Q: The target is human ISG20L2: PRKMVAIDCEMVGTGPKGHVSSLARCSIVNYNGDVLYDEYILPPCHIVDYRTRWSGIRKQHMVNATPFKIARGQILKILTGKIVVGHAIHNDFKALQYFHPKSLTRDTSHIPPLNRKADCPENATMSLKHLTKKLLNRDIQVGKSGHSSVEDAQATMELYKLVEVEWEEHLARNPP

The starting antibody Fv, numbered sequentially along each chain, is: VH: QVQLVQSGAEVKKPGASVKVSCKASGYTFTSYYMHWVRQAPGQGLEWVGWIDPYSGDTFYAQKFRGRVTMTRDTSISTAYMELSRLRSDDTAVYYCARSGTYYYDSGSRFDPWGRGTLVTVSS VL: QAVLTQPPSVSGAPGQRVTISCTGSSSDIGAGYDVHWYQQLPGTAPKLLIYDNSNRPSGVPDRFSGSKSGTSASLAITGLQAEDEADYYCQSYDSSLEGWVFGGGTQLTVL

A: The structures and binding effects are computed estimates that only experiments could confirm.

Q: What do heavy-chain D52N and T58E do?

A: Predicted affinity stays equally poor. These mutations remove one negative charge from CDR-H2 and add another, but the antibody has no reliable placement on the target before or after.

Q: What about heavy-chain D52N and T58E's place in the next design?

A: Neither is kept, so the start remains the best design so far.

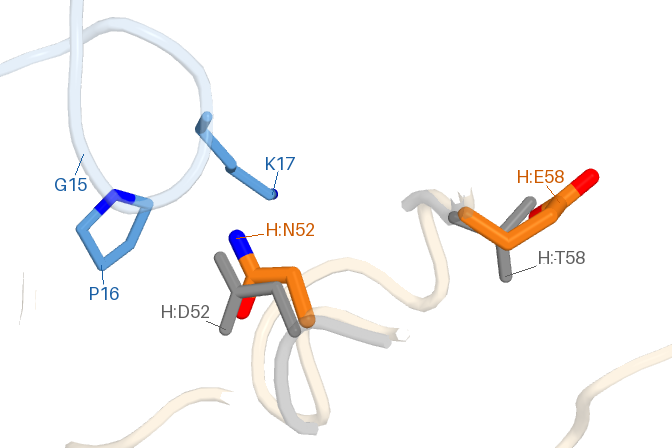
Heavy-chain D52N and T58E near target G15, P16 and K17, with old side chains overlaid in gray, new ones in orange and target residues in blue. Dashes in these pictures mark polar contacts in a single prediction; the text goes by what most predictions agree on, which may be fewer bonds.

Q: And heavy-chain D52N with light-chain S96Y?

A: The design is no more likely to bind, by the model. An extra aromatic ring in CDR-L3 leaves the interface undefined, and both mutations are dropped.

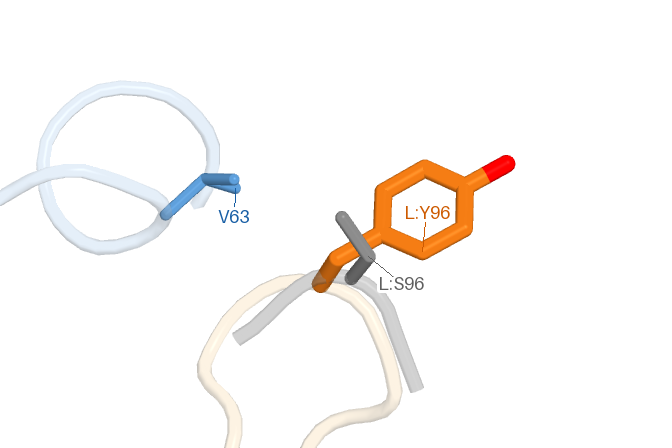
Light-chain S96Y near target V63.

Q: What if heavy-chain D52N comes with heavy-chain G107Y?

A: Predicted affinity is just as poor. Replacing a flexible CDR-H3 glycine with tyrosine yields no dependable contacts, so the starting design stays.

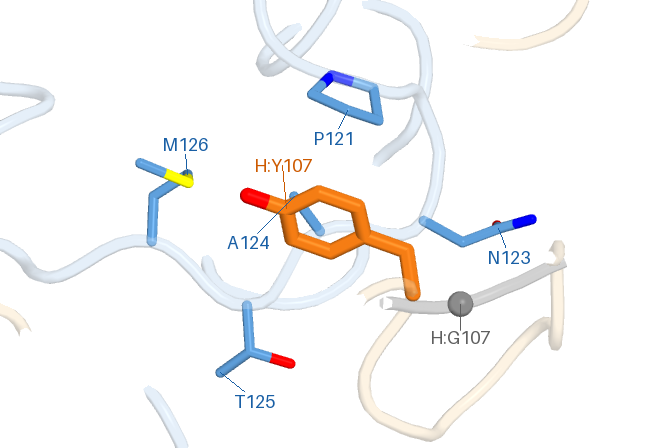
Heavy-chain G107Y with target P121, N123 and M126.

Q: How about heavy-chain D52N and D57F with light-chain A31L?

A: Predicted affinity increases greatly, and a defined interface appears. Heavy-chain F57 rests against target F68, K69 and R72, while heavy-chain N52 hydrogen-bonds to target Q97. Light-chain L31, in CDR-L1, lies against target G81.

Unlike aspartate, phenylalanine offers a broad nonpolar face to another ring and to the long stems of lysine and arginine. Leucine reaches farther than alanine toward the backbone that glycine leaves exposed. Either may help, but this step does not separate the mutations. All three carry forward.

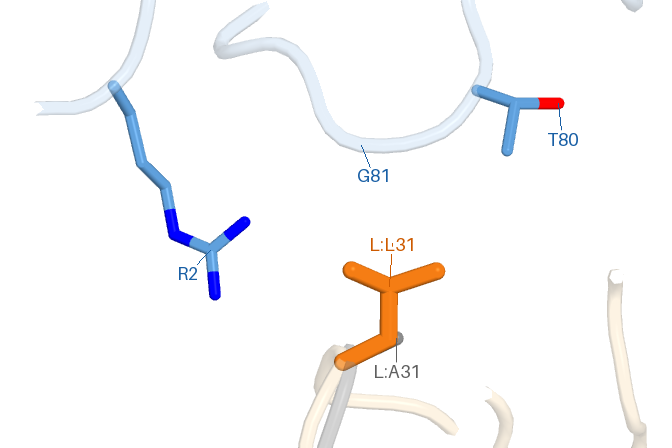
Light-chain A31L with target R2, T80 and G81.

Q: From there, what follows from heavy-chain F57D, S108P and R109S?

A: By the model, binding becomes far less likely, and the placement is uncertain. Heavy-chain F57 gives up the ring that meets target F68, K69 and R72, a plausible cause. In the best design so far, which stays, heavy-chain S108 contacts target F99 and heavy-chain R109 has no consistent target partner.

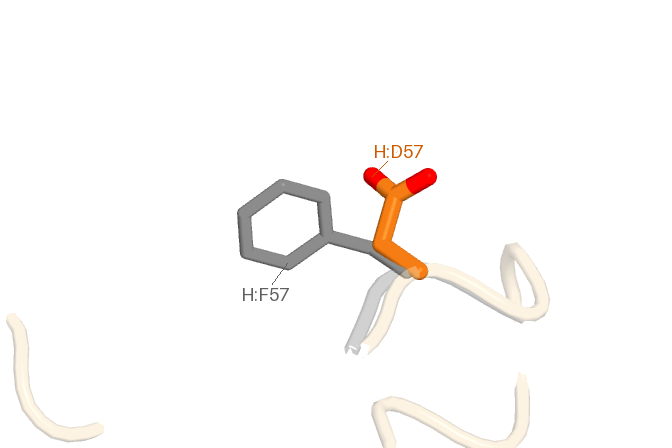
Heavy-chain F57D, with no target residue close enough to draw.

Q: And heavy-chain F57D and S108P with light-chain L31A?

A: Predicted affinity decreases sharply, leaving no trustworthy interface. The side chains that meet target F68 and G81 both revert, and proline stiffens CDR-H3 beside target F99. Their effects cannot be separated, and none is kept.

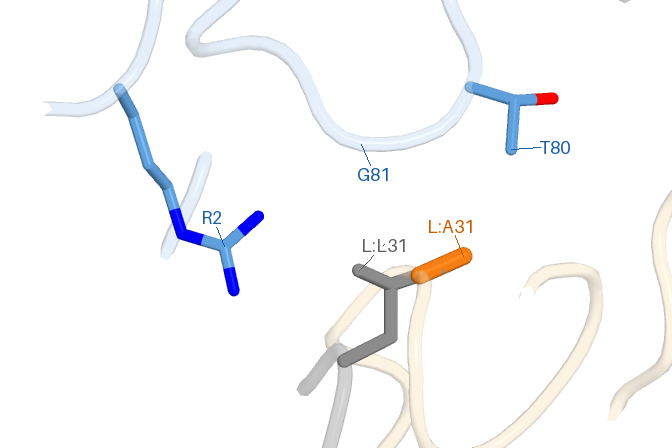
Light-chain L31A with target R2, T80 and G81.

Q: What happens with heavy-chain N52T, Y102D, Y103K and Y104S?

A: This design is much less likely to bind, by the model, and is set aside. Beforehand, heavy-chain Y102 contacts target H90 and K94, and heavy-chain Y104 also meets that histidine. Heavy-chain Y103 lies against target F99, H100 and K102, hydrogen-bonding to the H100 backbone.

Afterward, no clear placement remains. Charged or small side chains probably cannot replace three broad rings, though threonine may also lose the bond from heavy-chain N52 to target Q97.

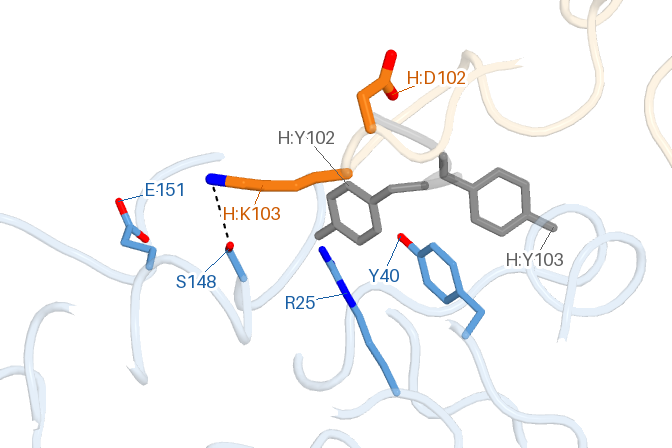
Heavy-chain Y103K and Y102D with target R25, Y40, S148 and E151.

Q: What about heavy-chain Y54L and F57R with light-chain G30A?

A: Predicted affinity decreases steeply, the interface becomes uncertain, and the mutations are discarded. Before this step, heavy-chain Y54 covers target G15 and V20, while light-chain G30 only grazes target R2. Two CDR-H2 rings disappear together, and arginine at heavy-chain 57 may be repelled by target K69 and R72. Since designs with aspartate there also fare poorly, the position seems to prefer an uncharged ring to either charge.

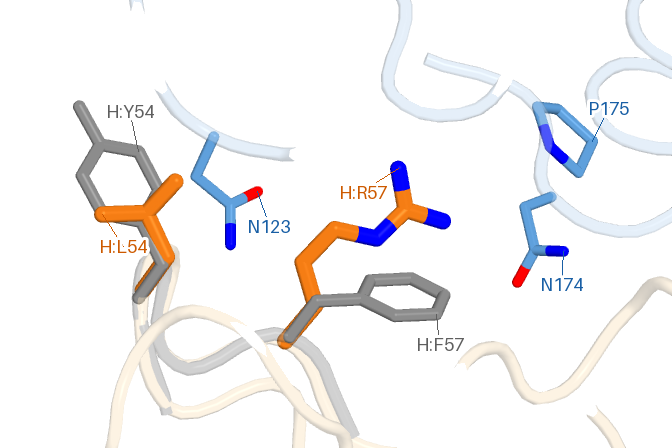
Heavy-chain F57R and Y54L with target N123, N174 and P175.

Q: And heavy-chain F57D and T101Y with light-chain L31A?

A: The model makes binding far less likely, with no settled placement. Heavy-chain T101 only brushes target K94 and F99. Any effect of tyrosine there is obscured by the simultaneous loss of heavy-chain F57 and light-chain L31. The step 4 design stays.

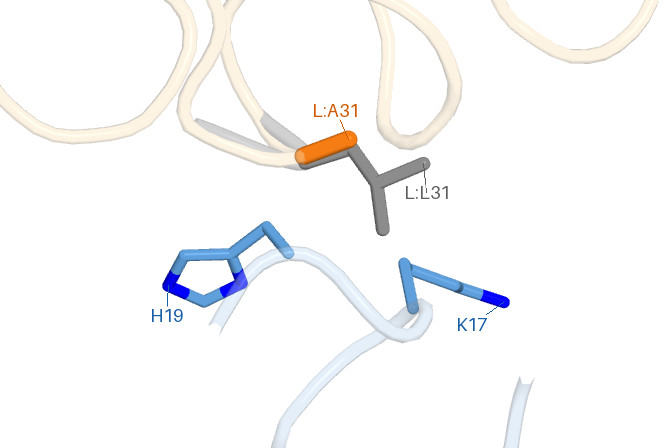
Light-chain L31A with target K17 and H19.

Q: What do heavy-chain S55T, T58E, S106K and S108P do?

A: Predicted affinity increases, and all four carry forward. Heavy-chain T55 sits against target C45, which serine hardly reaches, perhaps thanks to its extra methyl group.

The other contacts explain little. Heavy-chain 58 still skims target K69, heavy-chain 106 still lacks a steady contact, and heavy-chain 108 still meets target F99. Proline is tolerated here, which points toward its companion mutations in steps 5 and 6.

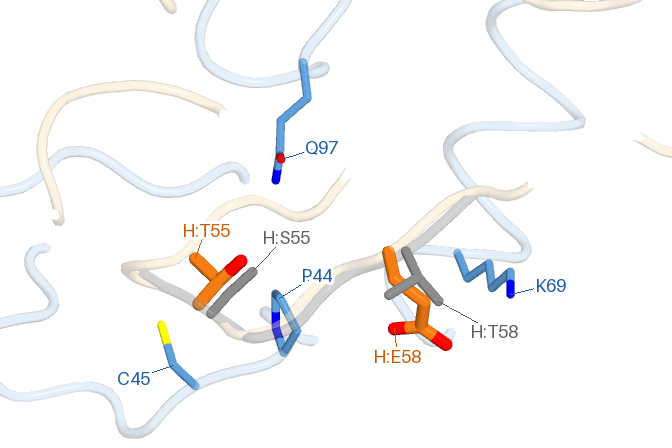
Heavy-chain S55T and T58E with target P44, C45, K69 and Q97.

Q: How do heavy-chain Y33L, G100M and Y103Q fare?

A: There is a large decrease in predicted affinity, so none is kept. Originally, heavy-chain Y33 in CDR-H1 contacts target Q97, heavy-chain G100 grazes target F99, and heavy-chain Y103 meets target H90 and K102. None of the replacements holds a steady contact.

The antibody shifts, losing contacts from heavy-chain W50 to target Q97 and heavy-chain Y102 to target H90, plus the salt bridge from light-chain D52 to target K102. New bonds from heavy-chain E58 to target K69 and heavy-chain Y102 to target Q97 apparently cannot compensate. The missing rings or methionine's bulk could be responsible.

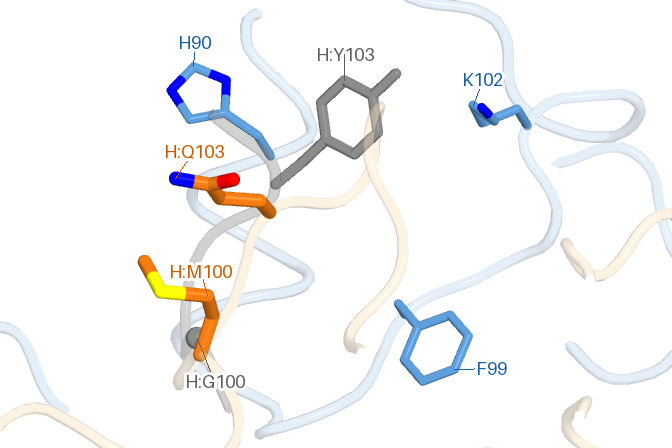
Heavy-chain Y103Q and G100M with target H90, F99 and K102.

Q: What about heavy-chain F59W with light-chain D34E?

A: The design is more likely to bind, by the model, and becomes the best design so far. Heavy-chain F59 only brushes target R72, whereas the larger tryptophan lies against target K69. That lysine also gains a salt bridge with heavy-chain E58.

Light-chain D34 forms a salt bridge with target K102; the longer glutamate instead rests against that residue and hydrogen-bonds to its backbone. A closer fit around either lysine could explain the gain.

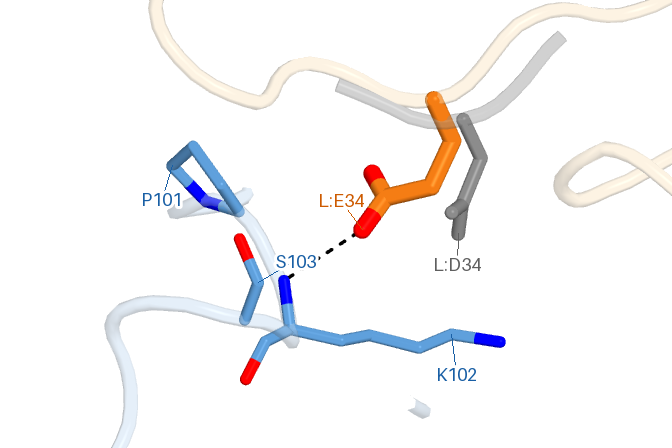
Light-chain D34E with target P101, K102 and S103.

Q: And heavy-chain Y33S and G107E?

A: Predicted affinity decreases greatly, with no reliable placement, so both are dropped. Serine removes the heavy-chain ring resting on target Q97, while glutamate adds bulk and charge where heavy-chain G107 skims target F99. Both steps that replace heavy-chain Y33 fare badly, suggesting that the ring matters, though neither isolates it.

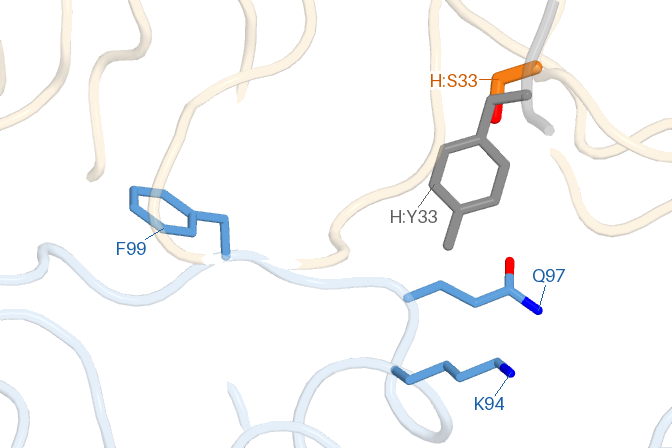
Heavy-chain Y33S with target K94, Q97 and F99.

Q: What comes of heavy-chain S31D and K106S with light-chain D52E?

A: Predicted affinity is about unchanged, and the mutations are not adopted. Neither heavy-chain position has a steady target contact before or after. Light-chain E52 keeps the salt bridge to target K102, though not aspartate's close packing, so the charge may be what counts. Elsewhere, heavy-chain tyrosines trade some contacts with target H90 and N91 for ones with target F93 and F99.

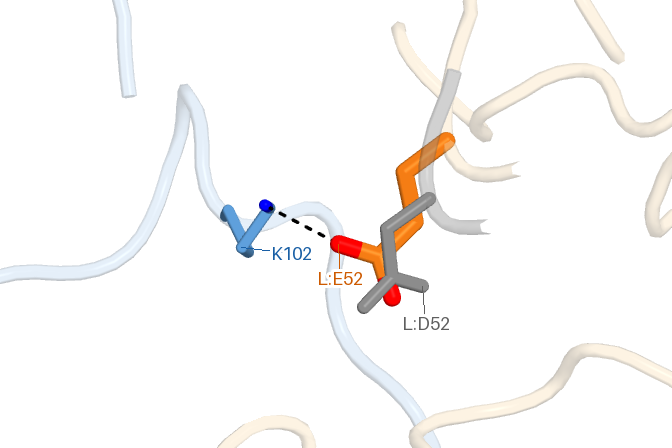
Light-chain D52E with target K102.

Q: Which design is best overall?

A: The step 12 design, whose predicted affinity is far above the start's. It carries heavy-chain D52N, S55T, D57F, T58E, F59W, S106K and S108P, with light-chain A31L and D34E: VH: QVQLVQSGAEVKKPGASVKVSCKASGYTFTSYYMHWVRQAPGQGLEWVGWINPYTGFEWYAQKFRGRVTMTRDTSISTAYMELSRLRSDDTAVYYCARSGTYYYDKGPRFDPWGRGTLVTVSS VL: QAVLTQPPSVSGAPGQRVTISCTGSSSDIGLGYEVHWYQQLPGTAPKLLIYDNSNRPSGVPDRFSGSKSGTSASLAITGLQAEDEADYYCQSYDSSLEGWVFGGGTQLTVL

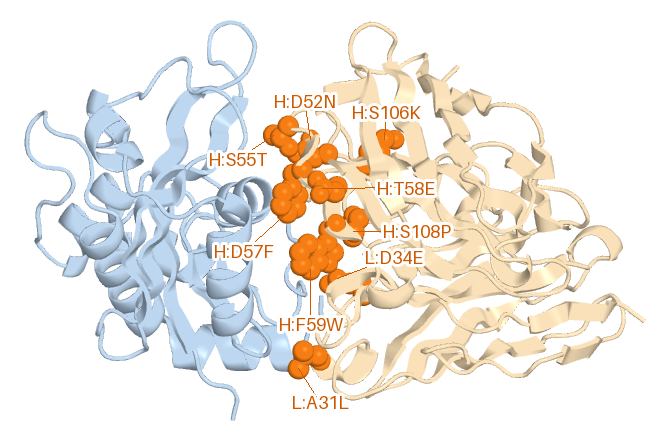
The whole final complex, with the target pale blue, the binder pale orange and side chains that differ from the start as orange spheres.

Q: What does this target want from a binder?

A: The predictions favor aromatic surfaces supported by polar bonds, although no mutation is assessed alone. In CDR-H2, that means heavy-chain F57 against target F68, K69 and R72, heavy-chain W59 and acidic E58 at target K69, and heavy-chain Y54 over target G15, P16 and V20. Target Q97 takes a hydrogen bond from heavy-chain N52 and the rings of heavy-chain Y33 and W50. Heavy-chain Y102, Y103 and Y104 gather around target H90.

Acidic light-chain residues 34 and 52 suit target K102, and light-chain Y33 meets target Y98 and P101. Smaller contacts pair light-chain L31 with target G81, heavy-chain P108 with target F99, and heavy-chain T55, in the final structure, with target P44.

The predictions disfavor combinations that put either charge at heavy-chain 57 or exchange the interface tyrosines for nonaromatic side chains.